Editing a minibinder against orotidine 5'-phosphate decarboxylase

The starting design is a 64-residue minibinder that lays a helix and several strands across its target, orotidine 5'-phosphate decarboxylase from Rotaria sp. Silwood1.

Target sequence: MDKIQQLKDISRKFNFLLLEDRKFADIGNTVTLQYTKGLFRIAEWADFVNVHVLPGVGIVQALEQTAQLINEPRGCLLIAQMSSKGALTDNEDYVKGVIRCTDKYSDFVIGFISQLHLTTSNKYLHCTPGVHLNNTGDQLRQQYVTPWQAIYGRDAGILIVGCAILDSINRVRTAEEYQKEGYQVYEELHKI

Starting binder sequence: SLEELIAEIEAAAAELRPPVDEPGTGYEIDTSRRAPPAFIQKFSDDLGIAVIDLPPDGALPRRR

The two are predicted to dock like this:
């Protein structure tokens, strides 16, 4: 309890948001328990969660109904297009189905985890995973994009950086490098 | 541990972001503005915690 409140207090003090990155992918009752119970009590602190809709739209419904009991804003990112090579969700019909989930849940769904910009509506954030500077691949089977490719080529609103920061010797300095590169690309794109 | 992770997040945040005097109580999502991109920075794959790093004048969501 005290540790969860500490995390929330820090996020308020420094004005950032929290994502719980478990990628919910189970049936509705199980997801409700995962979101509210257990060691981490995710609904109490995570501003956003990410969700695979592979089990069906009922997973989003279960999360939304649970989030409505929280007296703080909550939302989710729908996982449409992953960065991993050979993902089974790399399928046009699946991606169309993910987009259709927003028809009923447009106030709970804040955007997508995707490789491409998926909607013409300006309501949804597009978060590009697998972002890495200089295409320095790792030993995982991931397809990497640079900040330039994500921003310029794919119109990303959010860049997702994982192992490039996690595995670095100095995480803060590495994070600063990604921030500088992203802002520089954005500025160059929009100054023309 | 969770305590160690929280301390790491606080230290990183203090170096990367100015503290705010009156934090907002809600969020606003408005993609109609042209803005620099925001970042999701993962802090732990084991605990599944990531931070959404909001640029100073930038992208959604914004704490309000």

The binder's helix rests against target K3, L7, I10, F14 and F16. Its second strand pairs with the target backbone from G157 to V161, and its third with the backbone from L17 to D21. Every structure and every effect on binding here comes from computation, not experiment. Each mutant is made from the best design so far, called the parent, and compared with it.

What is the expected effect of P37→S, in the binder loop before the second strand?

Result: It is expected to diminish binding, and the parent stays. Binder P37 nestles against target I151, G182 and Y186. The mutant cannot be placed reliably, so the serine's contacts are unknown, though losing a rigid, nonpolar ring is a plausible cost.

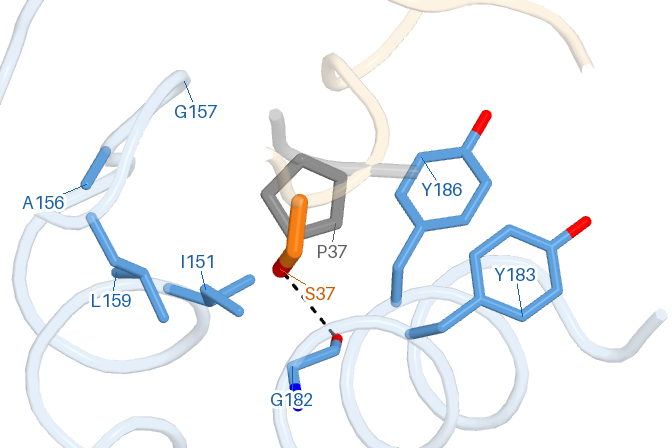
P37→S near target I151, G182 and Y186, with the old side chain gray, the new one orange and target residues blue. In every panel, a dashed line is a polar contact in that particular model; the text goes by what most predictions agree on, which may be fewer bonds.

Is Y27→W, in the first strand, a gain-of-affinity edit?

Result: Yes, predicted affinity improves, and the mutant becomes the parent. The tyrosine touches target L17, D47 and P73 and hydrogen-bonds to D47. Tryptophan keeps those neighbours, adds target F48, R74, G75 and I110, and bonds to the P73 backbone instead. The larger ring probably covers surface that tyrosine leaves open.

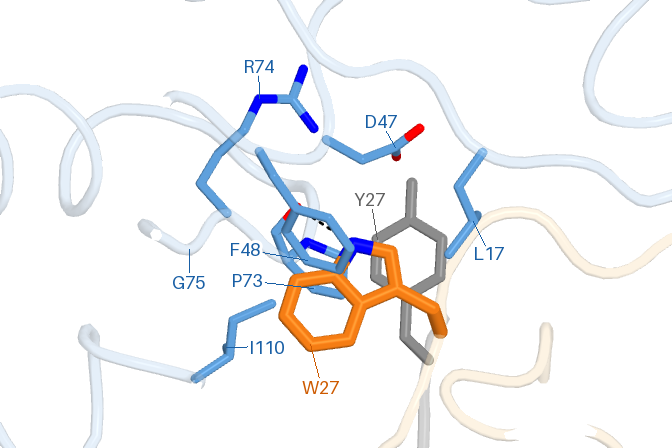
Y27→W with target L17, D47, F48, P73 and I110.

Does F43→Y, in the second strand, tend to improve or spoil binding?

Result: It seems to do neither in the model and is not kept. Both rings only graze target L166 and R171, so the added hydroxyl apparently finds nothing useful to do.

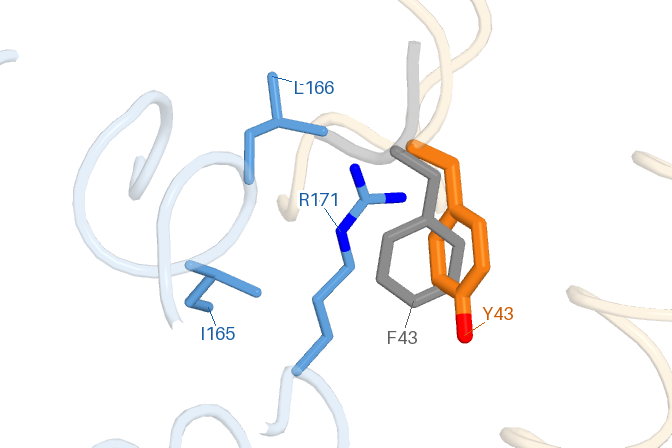
F43→Y with target I165, L166 and R171.

What should we expect from R17→V, just after the binder's helix?

Result: Binding is expected to weaken, so arginine stays. Binder R17 lies against target F14 and hydrogen-bonds to the backbone of target F14 and N15. Valine still touches F14, but its side chain cannot donate hydrogen bonds, which likely explains the loss.

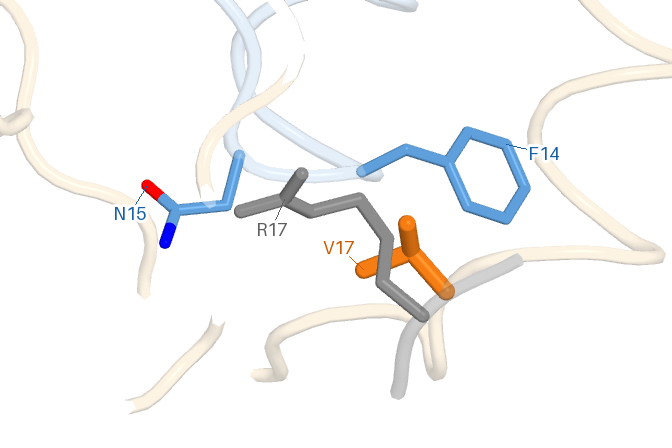
R17→V with target F14 and N15.

Does F43→W raise affinity?

Result: Yes, computed affinity rises, and the edit is carried forward. Where phenylalanine hardly reaches the target, tryptophan settles against target I165 and R171, and its backbone hydrogen-bonds to R171. Binder F39 also gains contact with target V161. Since tyrosine makes no difference here, the broader double ring seems to be what counts.

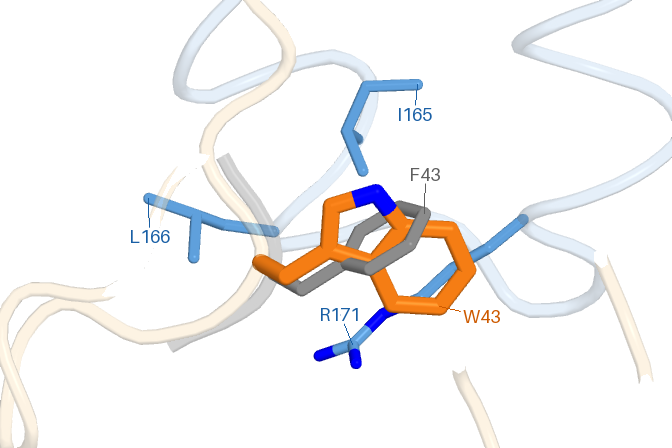
F43→W with target I165, L166 and R171.

Does A50→G, in the third strand, help or harm binding?

Result: It is predicted to do neither, and the parent stays. Removing the methyl group ends this position's packing against target L19, but the backbone hydrogen bond to L19 survives. Strand pairing may be the main job of this residue.

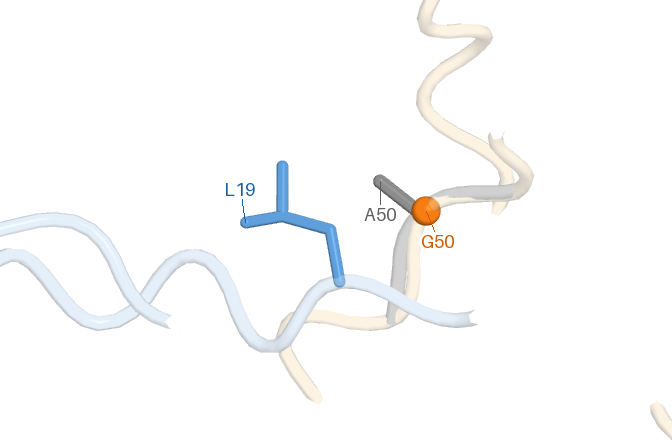
A50→G with target L19.

What is the expected effect of the loop edits V20→I/D45→L?

Result: Essentially none is expected, and neither is kept. Binder I20 preserves the backbone bond to target K13 and adds contact with target N15. Binder L45 removes a negative charge near target D21 and touches target L166. Both changes look sensible, yet together they bring no net benefit.

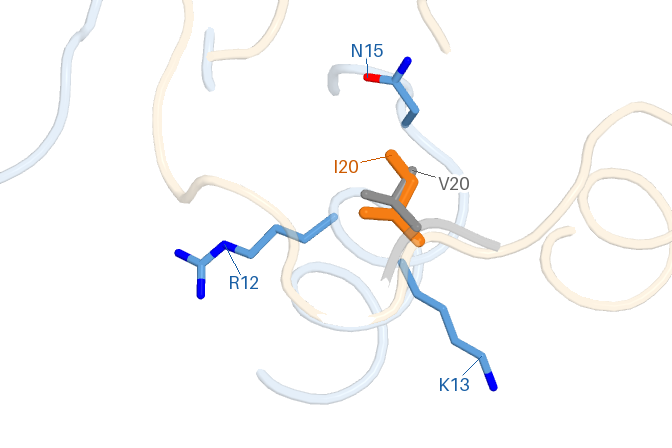
V20→I with target R12, K13 and N15.

Is the charge reversal K42→E, in the second strand, a gain-of-affinity edit?

Result: No, predicted affinity is about the same, and lysine stays. Binder K42 forms a salt bridge with target D21 but also sits near the positive target K23. Glutamate gives up the bridge and contact with target L166, and puts a like charge beside D21, while keeping the backbone bond to target V161. With both charges present on the target, perhaps neither side chain has a clear advantage.

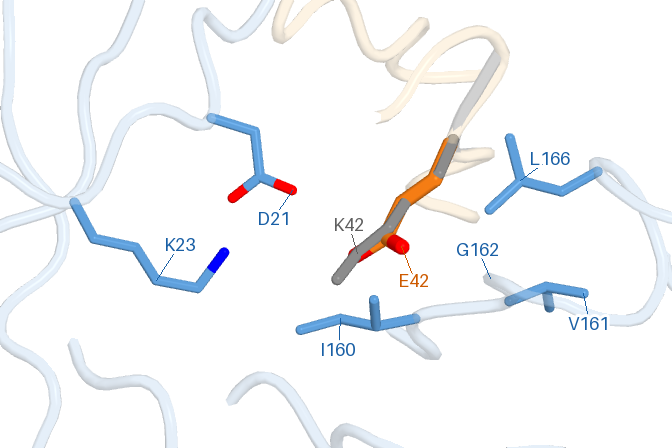
K42→E with target D21, K23, V161 and L166.

Does T25→P/P61→I, in a loop and the fourth strand, tend to improve or spoil binding?

Result: It improves modelled binding, and both edits enter the parent. Binder position 25 trades contact with target R12 for E72. Binder I61 keeps target L17 and F48 and reaches L125 as well, while binder W27 loses its hydrogen bond to target P73. Fuller hydrophobic packing or a stiffer loop could be responsible, but neither edit is tested alone.

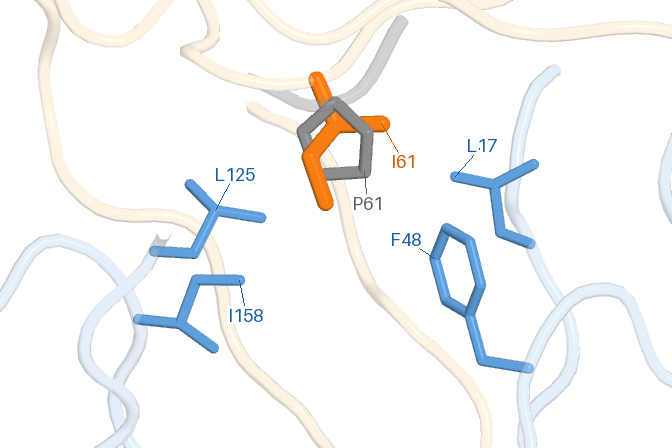
P61→I with target L17, F48, L125 and I158.

How is L60→H, in the loop before the fourth strand, expected to affect binding?

Result: It is expected to enhance binding and is carried forward. The local contacts do not explain this, since leucine rests on target L125 and G157 and histidine only brushes them. Small shifts elsewhere may matter: binder I29 meets target K123, binder I40 meets target C127, and binder R34 bonds to the backbone of target H190. Against that, binder P25 and W27 lose target E72 and L17, respectively.

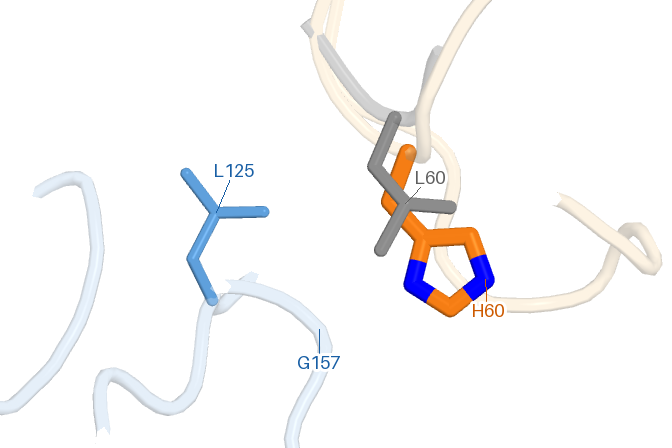
L60→H with target L125 and G157.

Do the loop edits V20→L/R34→K increase affinity?

Result: No, they reduce predicted affinity and are dropped. Binder L20 makes the same contacts with target K13 and N15 as valine. Binder K34 loses arginine's hydrogen bond to the target H190 backbone, although it gains packing and a backbone bond with target Y186. Binder D53 also loses packing against target Q179. The cost cannot be assigned to either edit alone.

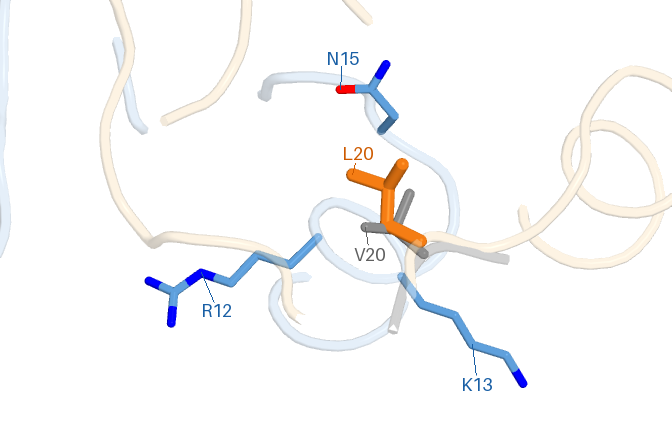
V20→L with target R12, K13 and N15.

Does E3→A, near the start of the helix, improve or spoil binding?

Result: It seems to do neither in the prediction, so the parent stays. Alanine touches target K3 just as glutamate does, suggesting that the charge adds little. The bond from binder R34 to target H190 disappears here too, so that bond alone is unlikely to be decisive.

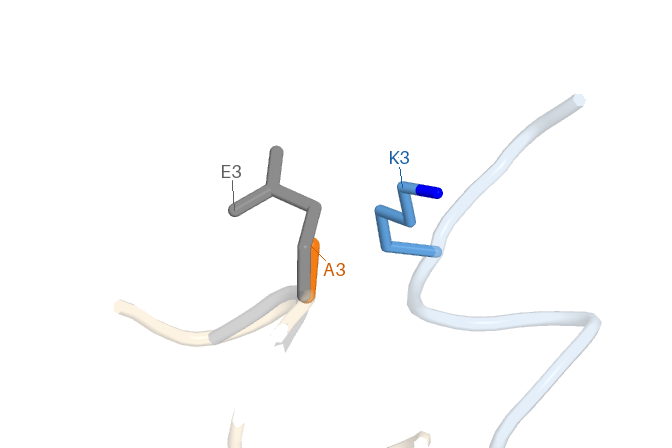
E3→A with target K3.

What is the expected effect of I40→F, in the middle of the second strand?

Result: It is expected to diminish binding, and isoleucine stays. Binder I40 fits among target L19, C127, I158 and I160. Phenylalanine keeps the strand's backbone bonds but exchanges C127 and I158 for target L77 and the charged D21, and the binder's helix loses contact with target V172. The ring is probably the wrong shape for this site.

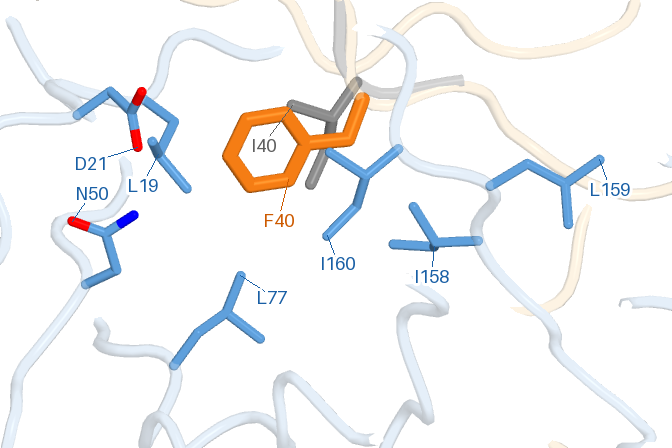
I40→F with target L19, D21, L77, I158 and I160.

Does I49→V/L54→E, in the third strand and the loop after it, bring a gain in affinity?

Result: No, predicted affinity falls sharply, and the parent stays. The shorter binder V49 keeps target W45 but no longer reaches target L7. Binder E54 gives up leucine's contact with target L17 and only skims target N15 and F16. Each edit removes hydrophobic packing, a likely cause, though their shares are unknown.

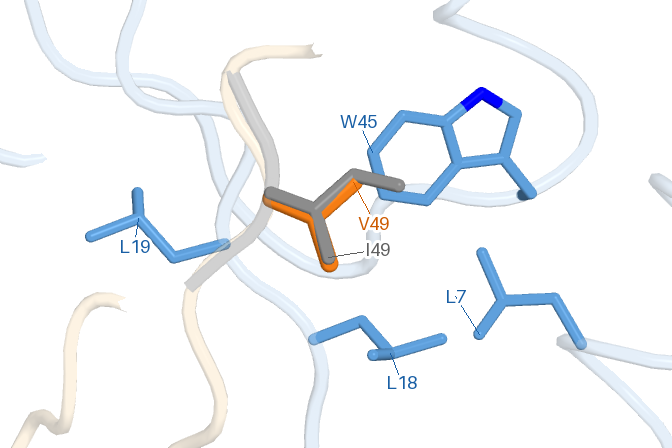
I49→V with target L7, L18, L19 and W45.

Does V20→N/I52→F tend to help or harm binding?

Result: It harms modelled binding and is not kept. Binder N20 retains valine's contacts with target K13 and N15. In the third strand, binder F52 holds on to target L17 and F48 but swaps target L19 for I158, while binder Q41 loses target I165. A bulky ring may sit less well than isoleucine, but the asparagine could also contribute.

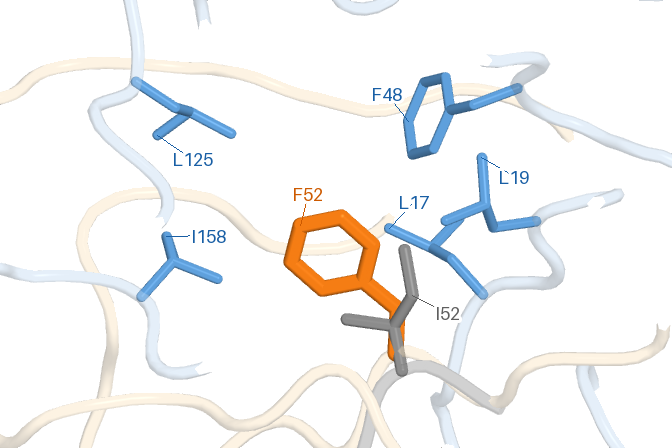
I52→F with target L17, L19, F48 and I158.

What should we expect from F39→L, in the second strand?

Result: Weaker binding is expected, so phenylalanine stays. Its ring spans target L159, V161, Y178, Q179 and G182, bridging a strand and a helix. Leucine retains only Y178 and Q179, and appears too small to fill the space.

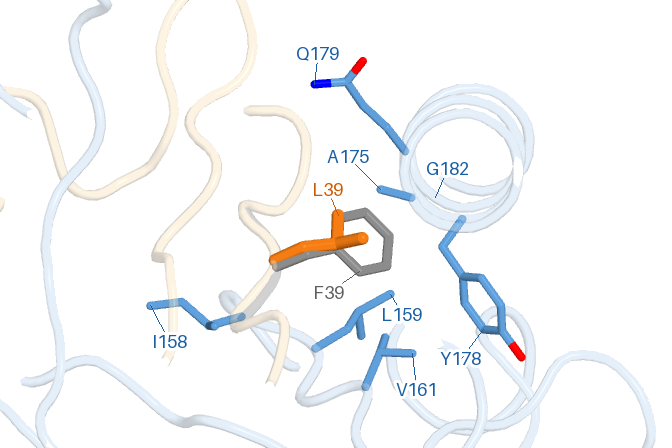
F39→L with target L159, V161, Y178, Q179 and G182.

Is D30→N, in the loop after the first strand, a gain-of-affinity edit?

Result: No, computed affinity drops, and aspartate stays. Both side chains scarcely meet target N122, so direct contacts offer no explanation. Elsewhere, binder R34 loses its bond to target H190, and binder I49 and D53 lose packing against target L7 and Q179, which may point to an indirect effect.

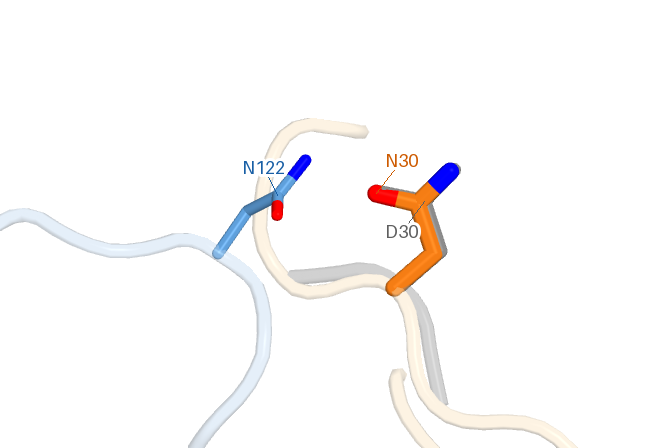
D30→N with target N122.

Does A35→Y, further along that loop, improve or spoil binding?

Result: It is predicted to spoil binding and is dropped. Tyrosine, like alanine, makes only glancing contact with target Y186. Nearby, binder I29 loses target K123, and binder T31 and R34 lose hydrogen bonds to the backbone of target N122 and H190. The added bulk may disturb the loop without gaining a foothold.

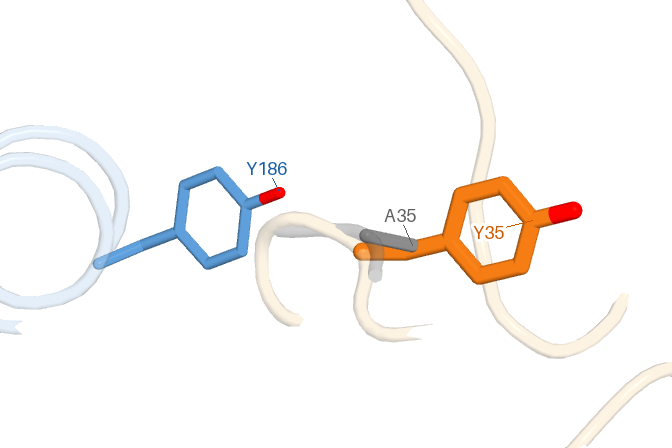
A35→Y with target Y186.

The best design overall carries T25→P/Y27→W/F43→W/L60→H/P61→I. It is predicted to bind far better than the starting design, and its interface is modelled with confidence.

Final binder sequence: SLEELIAEIEAAAAELRPPVDEPGPGWEIDTSRRAPPAFIQKWSDDLGIAVIDLPPDGAHIRRR

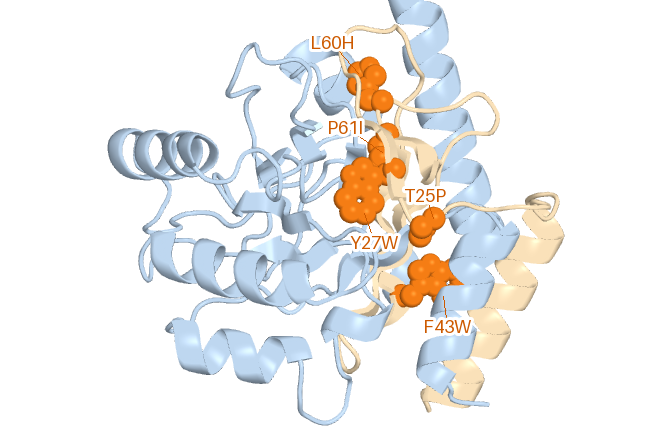
The final complex, with the target pale blue, the binder pale orange and the side chains that differ from the start as orange spheres.

For this target, the predictions favor a binder whose strands pair with target L17 to D21 and G157 to V161, with well-fitted hydrophobic side chains around them. Large aromatics suit binder W27 against target F48, P73 and I110, binder W43 against target I165 and R171, and binder F39 between target L159 and Y178. Binder position 40 prefers isoleucine to phenylalanine. Paired edits, which are less conclusive, support binder P25, I49, I52, L54 and I61.

Among polar binder residues, the predictions favor R17, which bonds to the target backbone, along with H60 and D30, whose advantages are not explained by their own contacts. Binder positions 3, 42 and 50 tolerate the edits tried, as do 20 and 45 when changed together to isoleucine and leucine. The changes to avoid are serine at binder position 37, leucine at 39, valine at 17, aromatic bulk at 35, 40 and possibly 52, and above all the combined loss of hydrophobic packing at 49 and 54.